A tyrosine on a loop of the target, a DUF3888 domain-containing protein from Paenibacillus, marks the binding site. The site also takes in nonpolar side chains from several strands, a loop bearing valine and lysine, and the target's N-terminal helix. The binder is a helical minibinder of 89 residues.

Target sequence: MLMLFLLPYIEERLPDIYEPLLTVTPMLYPYMAEVVEVRRANGFRGYSFKCTIEVVPTVGPHIPVGKDRFTFEISVKKVKVIGTQHLKDPDKDHFPPNYADVLR

Starting binder sequence: NNNSAGMSPAETQRQIMNLIMILAIQKLAKQHGASQKTIDQLDDAFLSVIDKKGSITVKDIKDVIKKVIKDKKLKKLLVKALEAMDAAQ

Here is the predicted structure of the unmutated complex.
Amino acid sequence: MLMLFLLPYIEERLPDIYEPLLTVTPMLYPYMAEVVEVRRANGFRGYSFKCTIEVVPTVGPHIPVGKDRFTFEISVKKVKVIGTQHLKDPDKDHFPPNYADVLR
Amino acid sequence: NNNSAGMSPAETQRQIMNLIMILAIQKLAKQHGASQKTIDQLDDAFLSVIDKKGSITVKDIKDVIKKVIKDKKLKKLLVKALEAMDAAQ
Repeated sequence: MLMLFLLPYIEERLPDIYEPLLTVTPMLYPYMAEVVEVRRANGFRGYSFKCTIEVVPTVGPHIPVGKDRFTFEISVKKVKVIGTQHLKDPDKDHFPPNYADVLR
Repeated sequence: NNNSAGMSPAETQRQIMNLIMILAIQKLAKQHGASQKTIDQLDDAFLSVIDKKGSITVKDIKDVIKKVIKDKKLKKLLVKALEAMDAAQ
């Protein structure tokens, strides 16, 4: 349930991250997403938590095209993306030839 | 500071899930005609539990719904939705 709730917040940022790398926007699947860190944010400031999600966006038949981390702040009132980190570009040297036209 | 260091990753993730259930319950209530006053009352009641206990449980969320929501039909809808989300854990 956590991933199903959080992935839409990540999906809205993928176009900007992948526009210079791919001719299409890659897709996210919950099983290719991982909680990397959870922690309570600084004491009594509205009872909030930070959660870092690492995702492997894909094209076609779930071909990996990158890796990104998204840090969320989660409280009673809202969920907010407070940080992003792009970790990995497509591996052009080992990319399936039938799908290489998605690479810029 | 000192408060951020005392909770296990598993307990932290459980509290995040409970916050997500709270957010989903408030959205569902609004979608089914709850006034902004009712949404504010839910918010205040959830925060009051957290202020008193330092955390919030699924039972606490259910008790808040039952206390704040007076409309029998809406109350039943929200409690059922909460139970379904909890069971999907």

Structures and outcomes alike are computed, so every verdict reflects a predicted interface and not a measured affinity.

At the start, binder helix 1 lies across that tyrosine, Y47, and target V38, F49 and I74 to K78, while helix 2 meets target Y47 and V76. Each candidate is made from the reference, the best design so far, and compared with it. All replacements are in the binder.

## Candidate 1: L19→Y

L19, in helix 1, rests against target Y47, F49, I74, S75 and V76. With L19→Y, the binder's predicted hold on the target tightens. The new ring keeps these partners except Y47, which loses binder Q15 but gains binder L47 and a hydrogen bond from D51. The benefit may come from this rearrangement around the larger side chain. Y19 enters the reference.

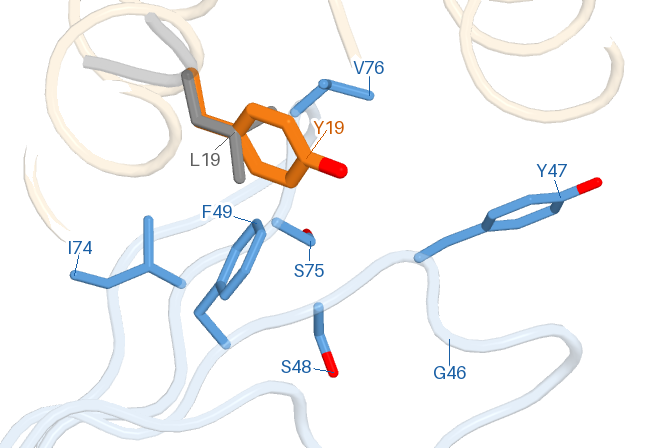
L19→Y, with the old side chain in gray, the new one in orange, and target residues including Y47, F49 and I74 in blue. Each close-up shows one of several predicted models, with close polar atoms joined by dashes; the text counts only contacts that most of the models share.

## Candidate 2: L23→N

L23, a turn further along helix 1, touches target V76, K77 and K78. Introducing L23→N leaves predicted affinity about the same. Asparagine hydrogen-bonds to the backbone of target S75, V76 and K78, but binder L47 and D51 lose target Y47, so gains and losses may cancel. The reference keeps L23.

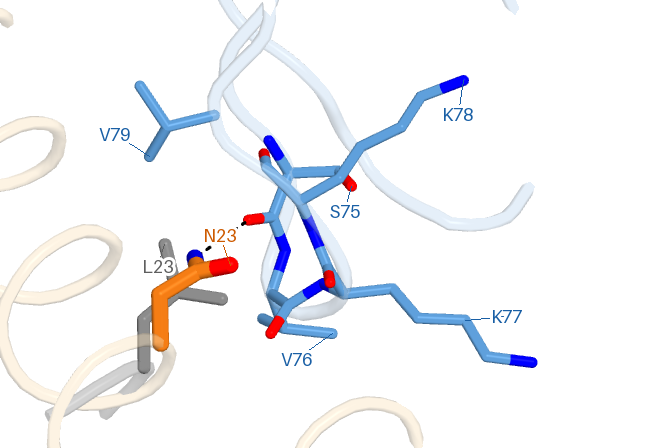
L23→N beside target S75 through V79.

## Candidate 3: Y19→L, L47→M, D51→W, G54→I

Y19 sits against target F49 and I74 to V76. In helix 2, L47 touches target Y47 and V76, and D51 makes a salt bridge with target R45 and a hydrogen bond to Y47. The backbone of loop residue G54 hydrogen-bonds to target R40. For these replacements, the computed binding call is greatly weakened relative to the reference.

L19 regains target Y47 and M47 keeps only V76. W51 leans on R45 without the polar bonds, and I54 loses the bond to R40. Those polar losses could explain the drop, though no replacement is isolated. None is kept.

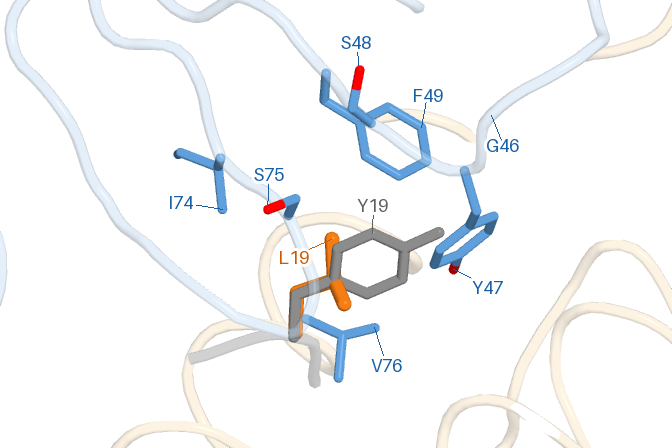
Y19→L, one replacement in this set, among target Y47, F49 and V76.

## Candidate 4: Q13→R, Y19→L, L47→D, D51→A

Q13, in helix 1, touches target L2, while Y19, L47 and D51 have the contacts just described. The modelled interface after these replacements is plausibly less stable. R13 shifts to target V35 and V38, L19 adds Y47, D47 trades nonpolar contacts for a salt bridge with K77, and A51 has no lasting partner. Both this set and the previous one remove binder L47 and D51, which suggests, without proving, that helix 2's grip matters. The reference stands.

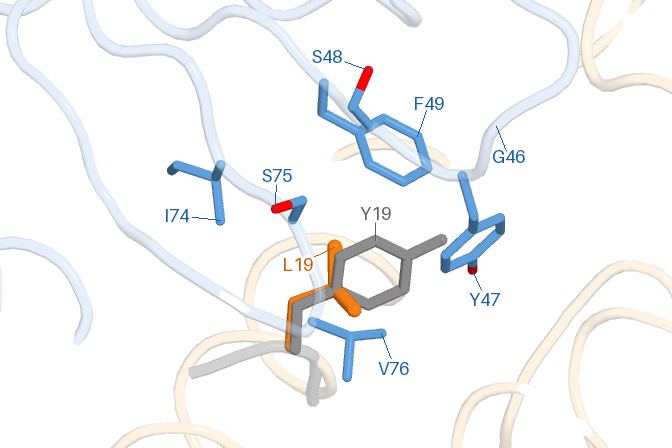
Y19→L from this set, with target Y47, F49 and I74 to V76.

## Candidate 5: Q26→K

Q26, in helix 1, only grazes target V76. With Q26→K, the binder's modelled hold tightens. Lysine hydrogen-bonds to the V76 backbone, and binder M85 meets target M1. The long side chain probably lets its amine reach a backbone carbonyl that glutamine does not engage. K26 joins Y19 in the reference.

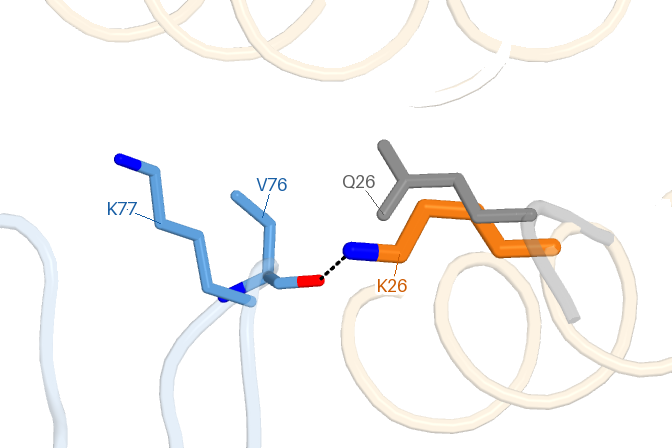
Q26→K next to target V76 and K77.

## Candidate 6: Y19→L

Y19 still lies against target F49 and I74 to V76. Introducing Y19→L alone keeps the expected affinity about level. Leucine again reaches target Y47, and binder Q15 recovers its hydrogen bond to that residue, while binder L23 loses target V76 and K77. Tyrosine's earlier advantage seems to depend on context, since with K26 present either side chain serves. The reference retains Y19.

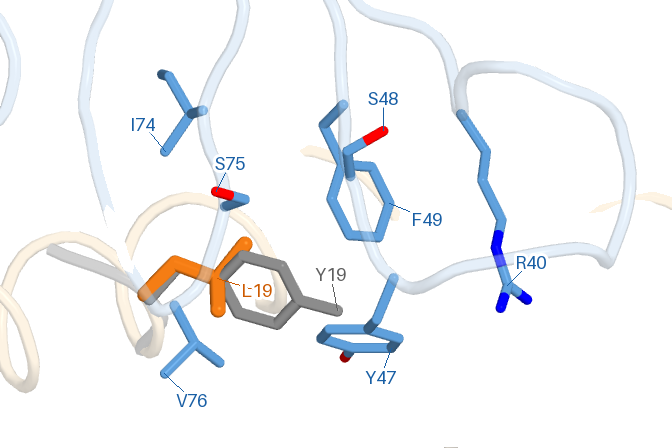
Y19→L with target R40, Y47, F49 and V76.

## Candidate 7: Q13→R

Q13 now makes only faint contact with target L2, V35 and V38. For Q13→R, the predicted binding call is essentially unchanged. Arginine settles against target V35 but forms no salt bridge, which may be why it adds little. It is not adopted.

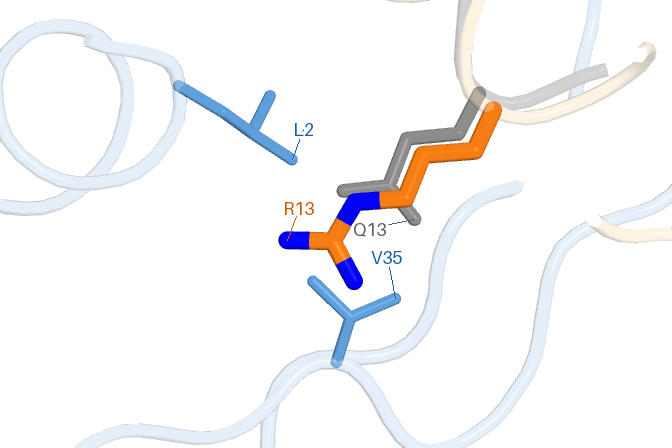
Q13→R near target L2 and V35.

## Candidate 8: T12→V

T12, early in helix 1, contacts target V38, R39 and F49. After T12→V, the computed interface is plausibly as stable as before. Valine keeps the same partners, suggesting that the shared branched shape matters more than threonine's hydroxyl. T12 stays.

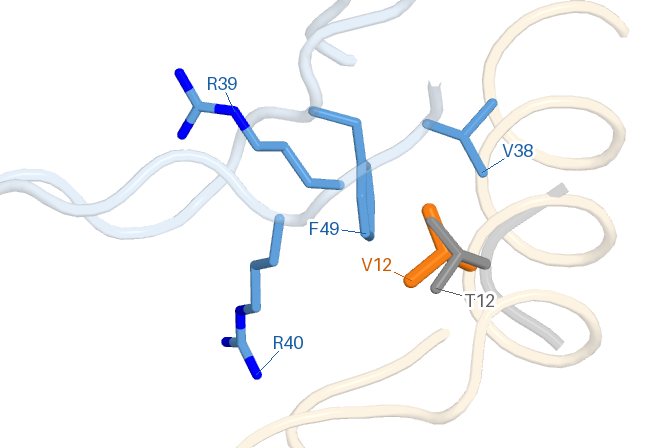
T12→V against target V38, R39, R40 and F49.

## Candidate 9: M17→L

M17, in helix 1, touches target M1 and L2. With M17→L, the predicted hold is about unchanged. Leucine keeps L2 and gives up M1, so contact with the target's very first residue appears dispensable. The reference keeps M17.

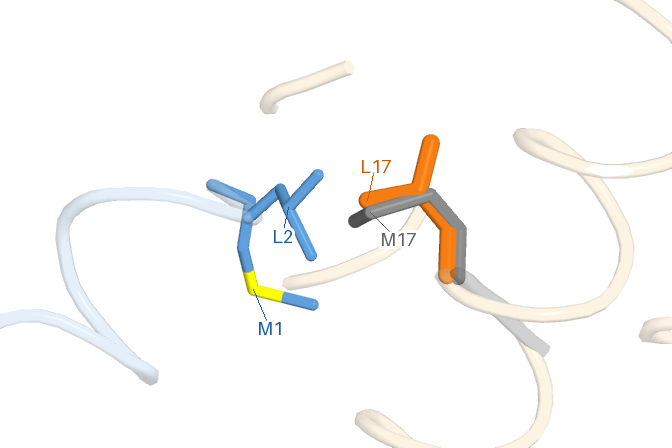
M17→L beside target M1 and L2.

## Candidate 10: Y19→G

Y19 spans target F49 and the I74 to V76 segment. Introducing Y19→G sharply lowers predicted affinity. Glycine only skims target Y47 and S75. It probably leaves a hollow that either tyrosine or leucine fills, and its flexibility may also unsettle helix 1. The replacement is dropped.

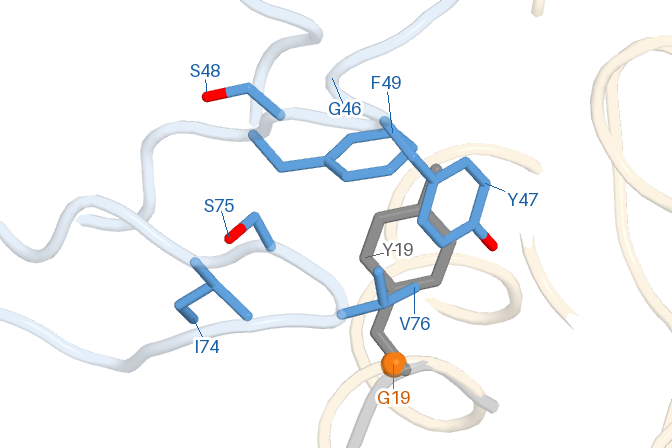
Y19→G among target Y47, F49, I74 and S75.

## Candidate 11: Q13→R, M17→S, Y19→L, L23→N

Along helix 1, Q13 brushes target L2, V35 and V38, and M17 meets target M1 and L2. Y19 covers target F49 and I74 to V76, and L23 touches target F5 and V76 to K78. For this combination, the computed binding call is improved relative to the reference.

R13 rests on target V35, S17 hardly reaches target L2, and L19 adds target Y47, to which binder Q15 again hydrogen-bonds. N23 bonds to the target S75 backbone while touching F5, K78 and V79. Q13→R, Y19→L and L23→N are each neutral in their earlier solo tests, and M17→S is untested alone. The hydrogen bonds may help, but no single replacement can take the credit. All four enter the reference, alongside K26.

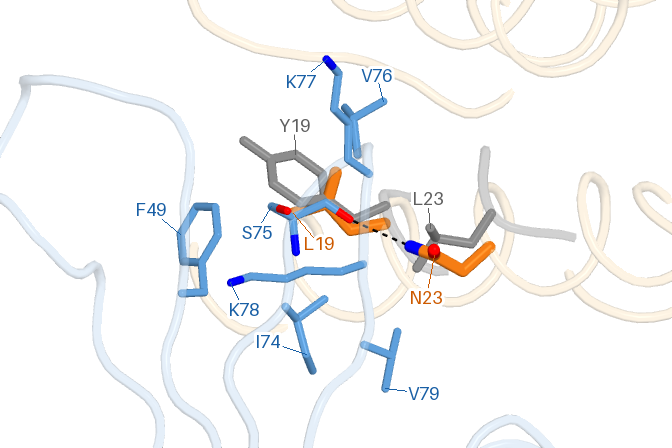
Y19→L and L23→N along target F49 and I74 through V79.

## Candidate 12: I16→A

I16, in helix 1, lies on target V38 and F49. After I16→A, the modelled interface is plausibly just as stable. Alanine keeps F49 and loses V38, while binder N23 gains a hydrogen bond to the target K78 backbone. Either the bulk is unnecessary or shifts elsewhere compensate. I16 stays.

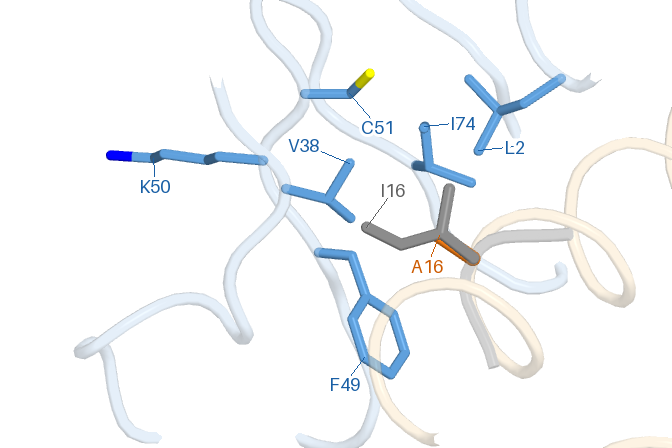
I16→A facing target V38, F49 and I74.

## Candidate 13: I50→V

I50, in helix 2, leans on target Y47. With I50→V, the expected hold is much the same. Valine still reaches Y47, so a slightly smaller nonpolar side chain seems sufficient. The reference keeps I50.

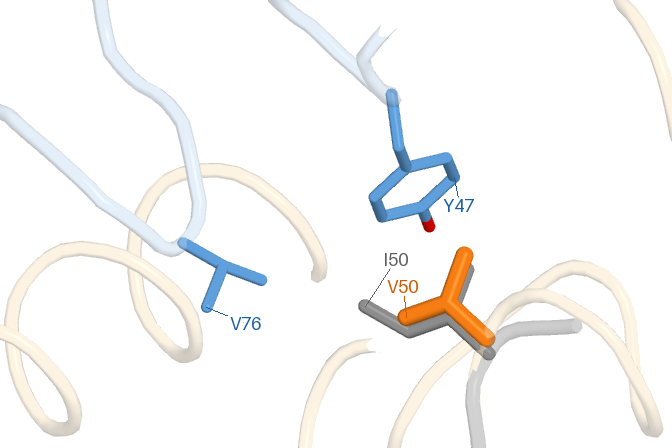
I50→V with target Y47 and V76.

## Candidate 14: M7→D, D43→M, I50→R, Q89→W

Loop residue M7 touches target F49. In helix 2, D43 meets target V76 and I50 meets target Y47, while the terminal Q89 has no steady partner. Introducing these replacements greatly lowers predicted affinity.

D7 forms a salt bridge with target R40, M43 touches target V76 and K77, R50 stays on target Y47, and W89 reaches target M1, L2 and F5. Binder Q15, however, loses its hydrogen bond to Y47. Putting charges where nonpolar side chains met aromatic rings may outweigh the added contacts, but the individual effects cannot be separated. None is carried forward.

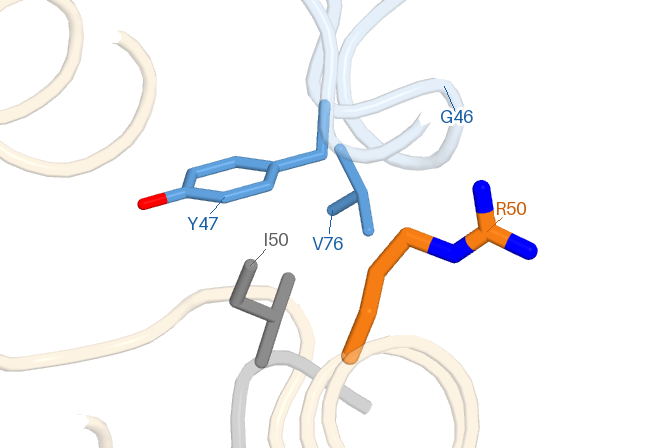
I50→R, one replacement in this set, near target G46, Y47 and V76.

## Candidate 15: I20→R, K27→Y, L47→F, S55→T

In helix 1, I20 nestles among target L2, F5, L6 and I74, and K27 grazes target F5. L47 touches target V76, and loop residue S55 just reaches target Y47. For this set, the predicted binding call is much weakened.

R20 retains only target F5, and binder N23 and A24 lose that ring. Y27 makes no lasting contact, F47 adds target F44 and R45, and T55 remains marginal. A charge in the nonpolar cluster around position 20 is a likely cause, though it is not tested alone. The reference stands.

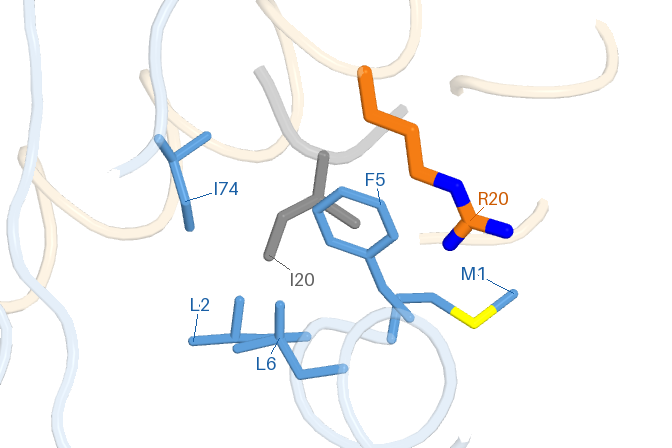
I20→R, one replacement in this set, among target L2, F5, L6 and I74.

## Candidate 16: S55→F

S55 has only glancing contact with target Y47. After S55→F, the predicted interface is plausibly as stable as before. Phenylalanine engages Y47 no more closely, suggesting that this loop position lies at the rim of the interface. S55 stays.

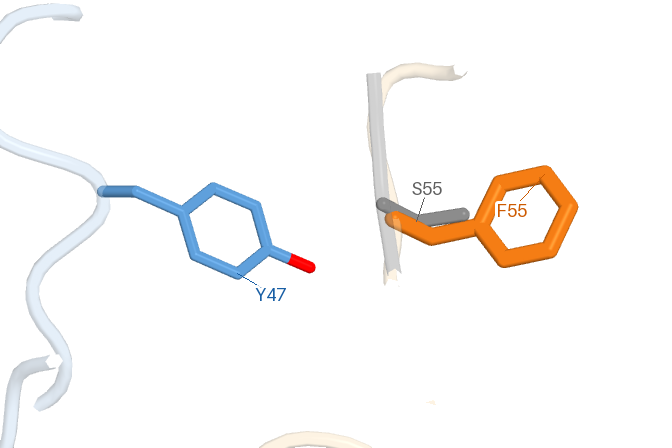
S55→F near target Y47.

## Candidate 17: I20→Y

I20 bridges target I74 and the target helix residues L2, F5 and L6. With I20→Y, the computed hold loosens. Tyrosine touches target F5 and Y9 but loses L2, L6 and I74, and binder N23 and A24 come away from F5. The ring probably fits poorly in a space suited to isoleucine, in keeping with the same contacts being lost with arginine. I20 stays.

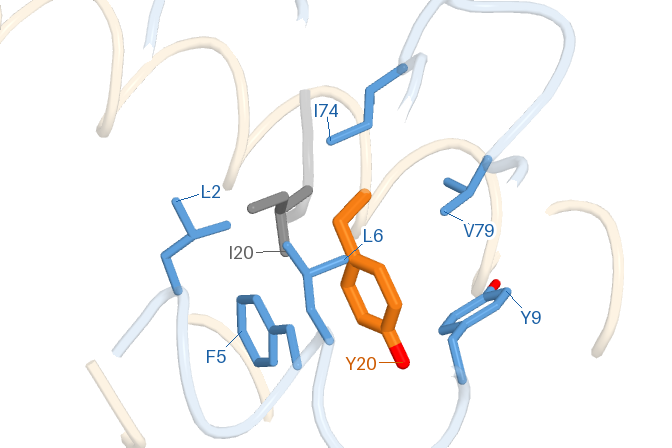
I20→Y with target L2, F5, L6, Y9 and I74.

## The resulting design

Candidate 11 is the best overall, with a confidently predicted interface that ranks far above the start. It differs from the start by Q13→R, M17→S, L23→N and Q26→K, with position 19 back at leucine.

Final binder sequence: NNNSAGMSPAETRRQISNLIMINAIKKLAKQHGASQKTIDQLDDAFLSVIDKKGSITVKDIKDVIKKVIKDKKLKKLLVKALEAMDAAQ

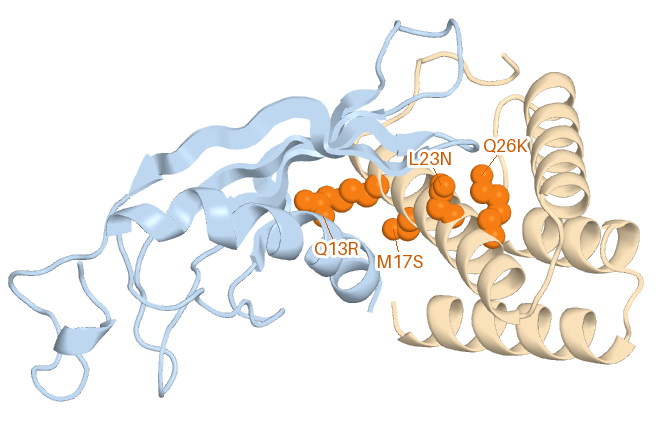
The whole final complex, with the target in pale blue, the binder in pale orange, and side chains that differ from the start as orange spheres.

## What this target wants

The predictions favor a nonpolar center on binder helix 1. Position 19 needs a substantial side chain, leucine or tyrosine, against target F49 and I74 to V76. Position 20 does best with isoleucine among target L2, F5, L6 and I74. Beside this center, the models favor hydrogen bonds to the target backbone: lysine at 26 helps by itself, reaching V76, while asparagine at 23, reaching S75, features in a gain only in combination. Binder Q15, L19 and I50 surround target Y47, and binder D43, F46 and L47 cover target V76.

Binder positions 12, 13, 16, 17, 50 and 55 tolerate the single replacements tried. The predictions argue against glycine at 19 and tyrosine at 20. Less certainly, because the evidence comes from combined replacements, they also argue against removing binder D51 or putting charges at the nonpolar positions 7, 20, 47 and 50, even where a new salt bridge forms.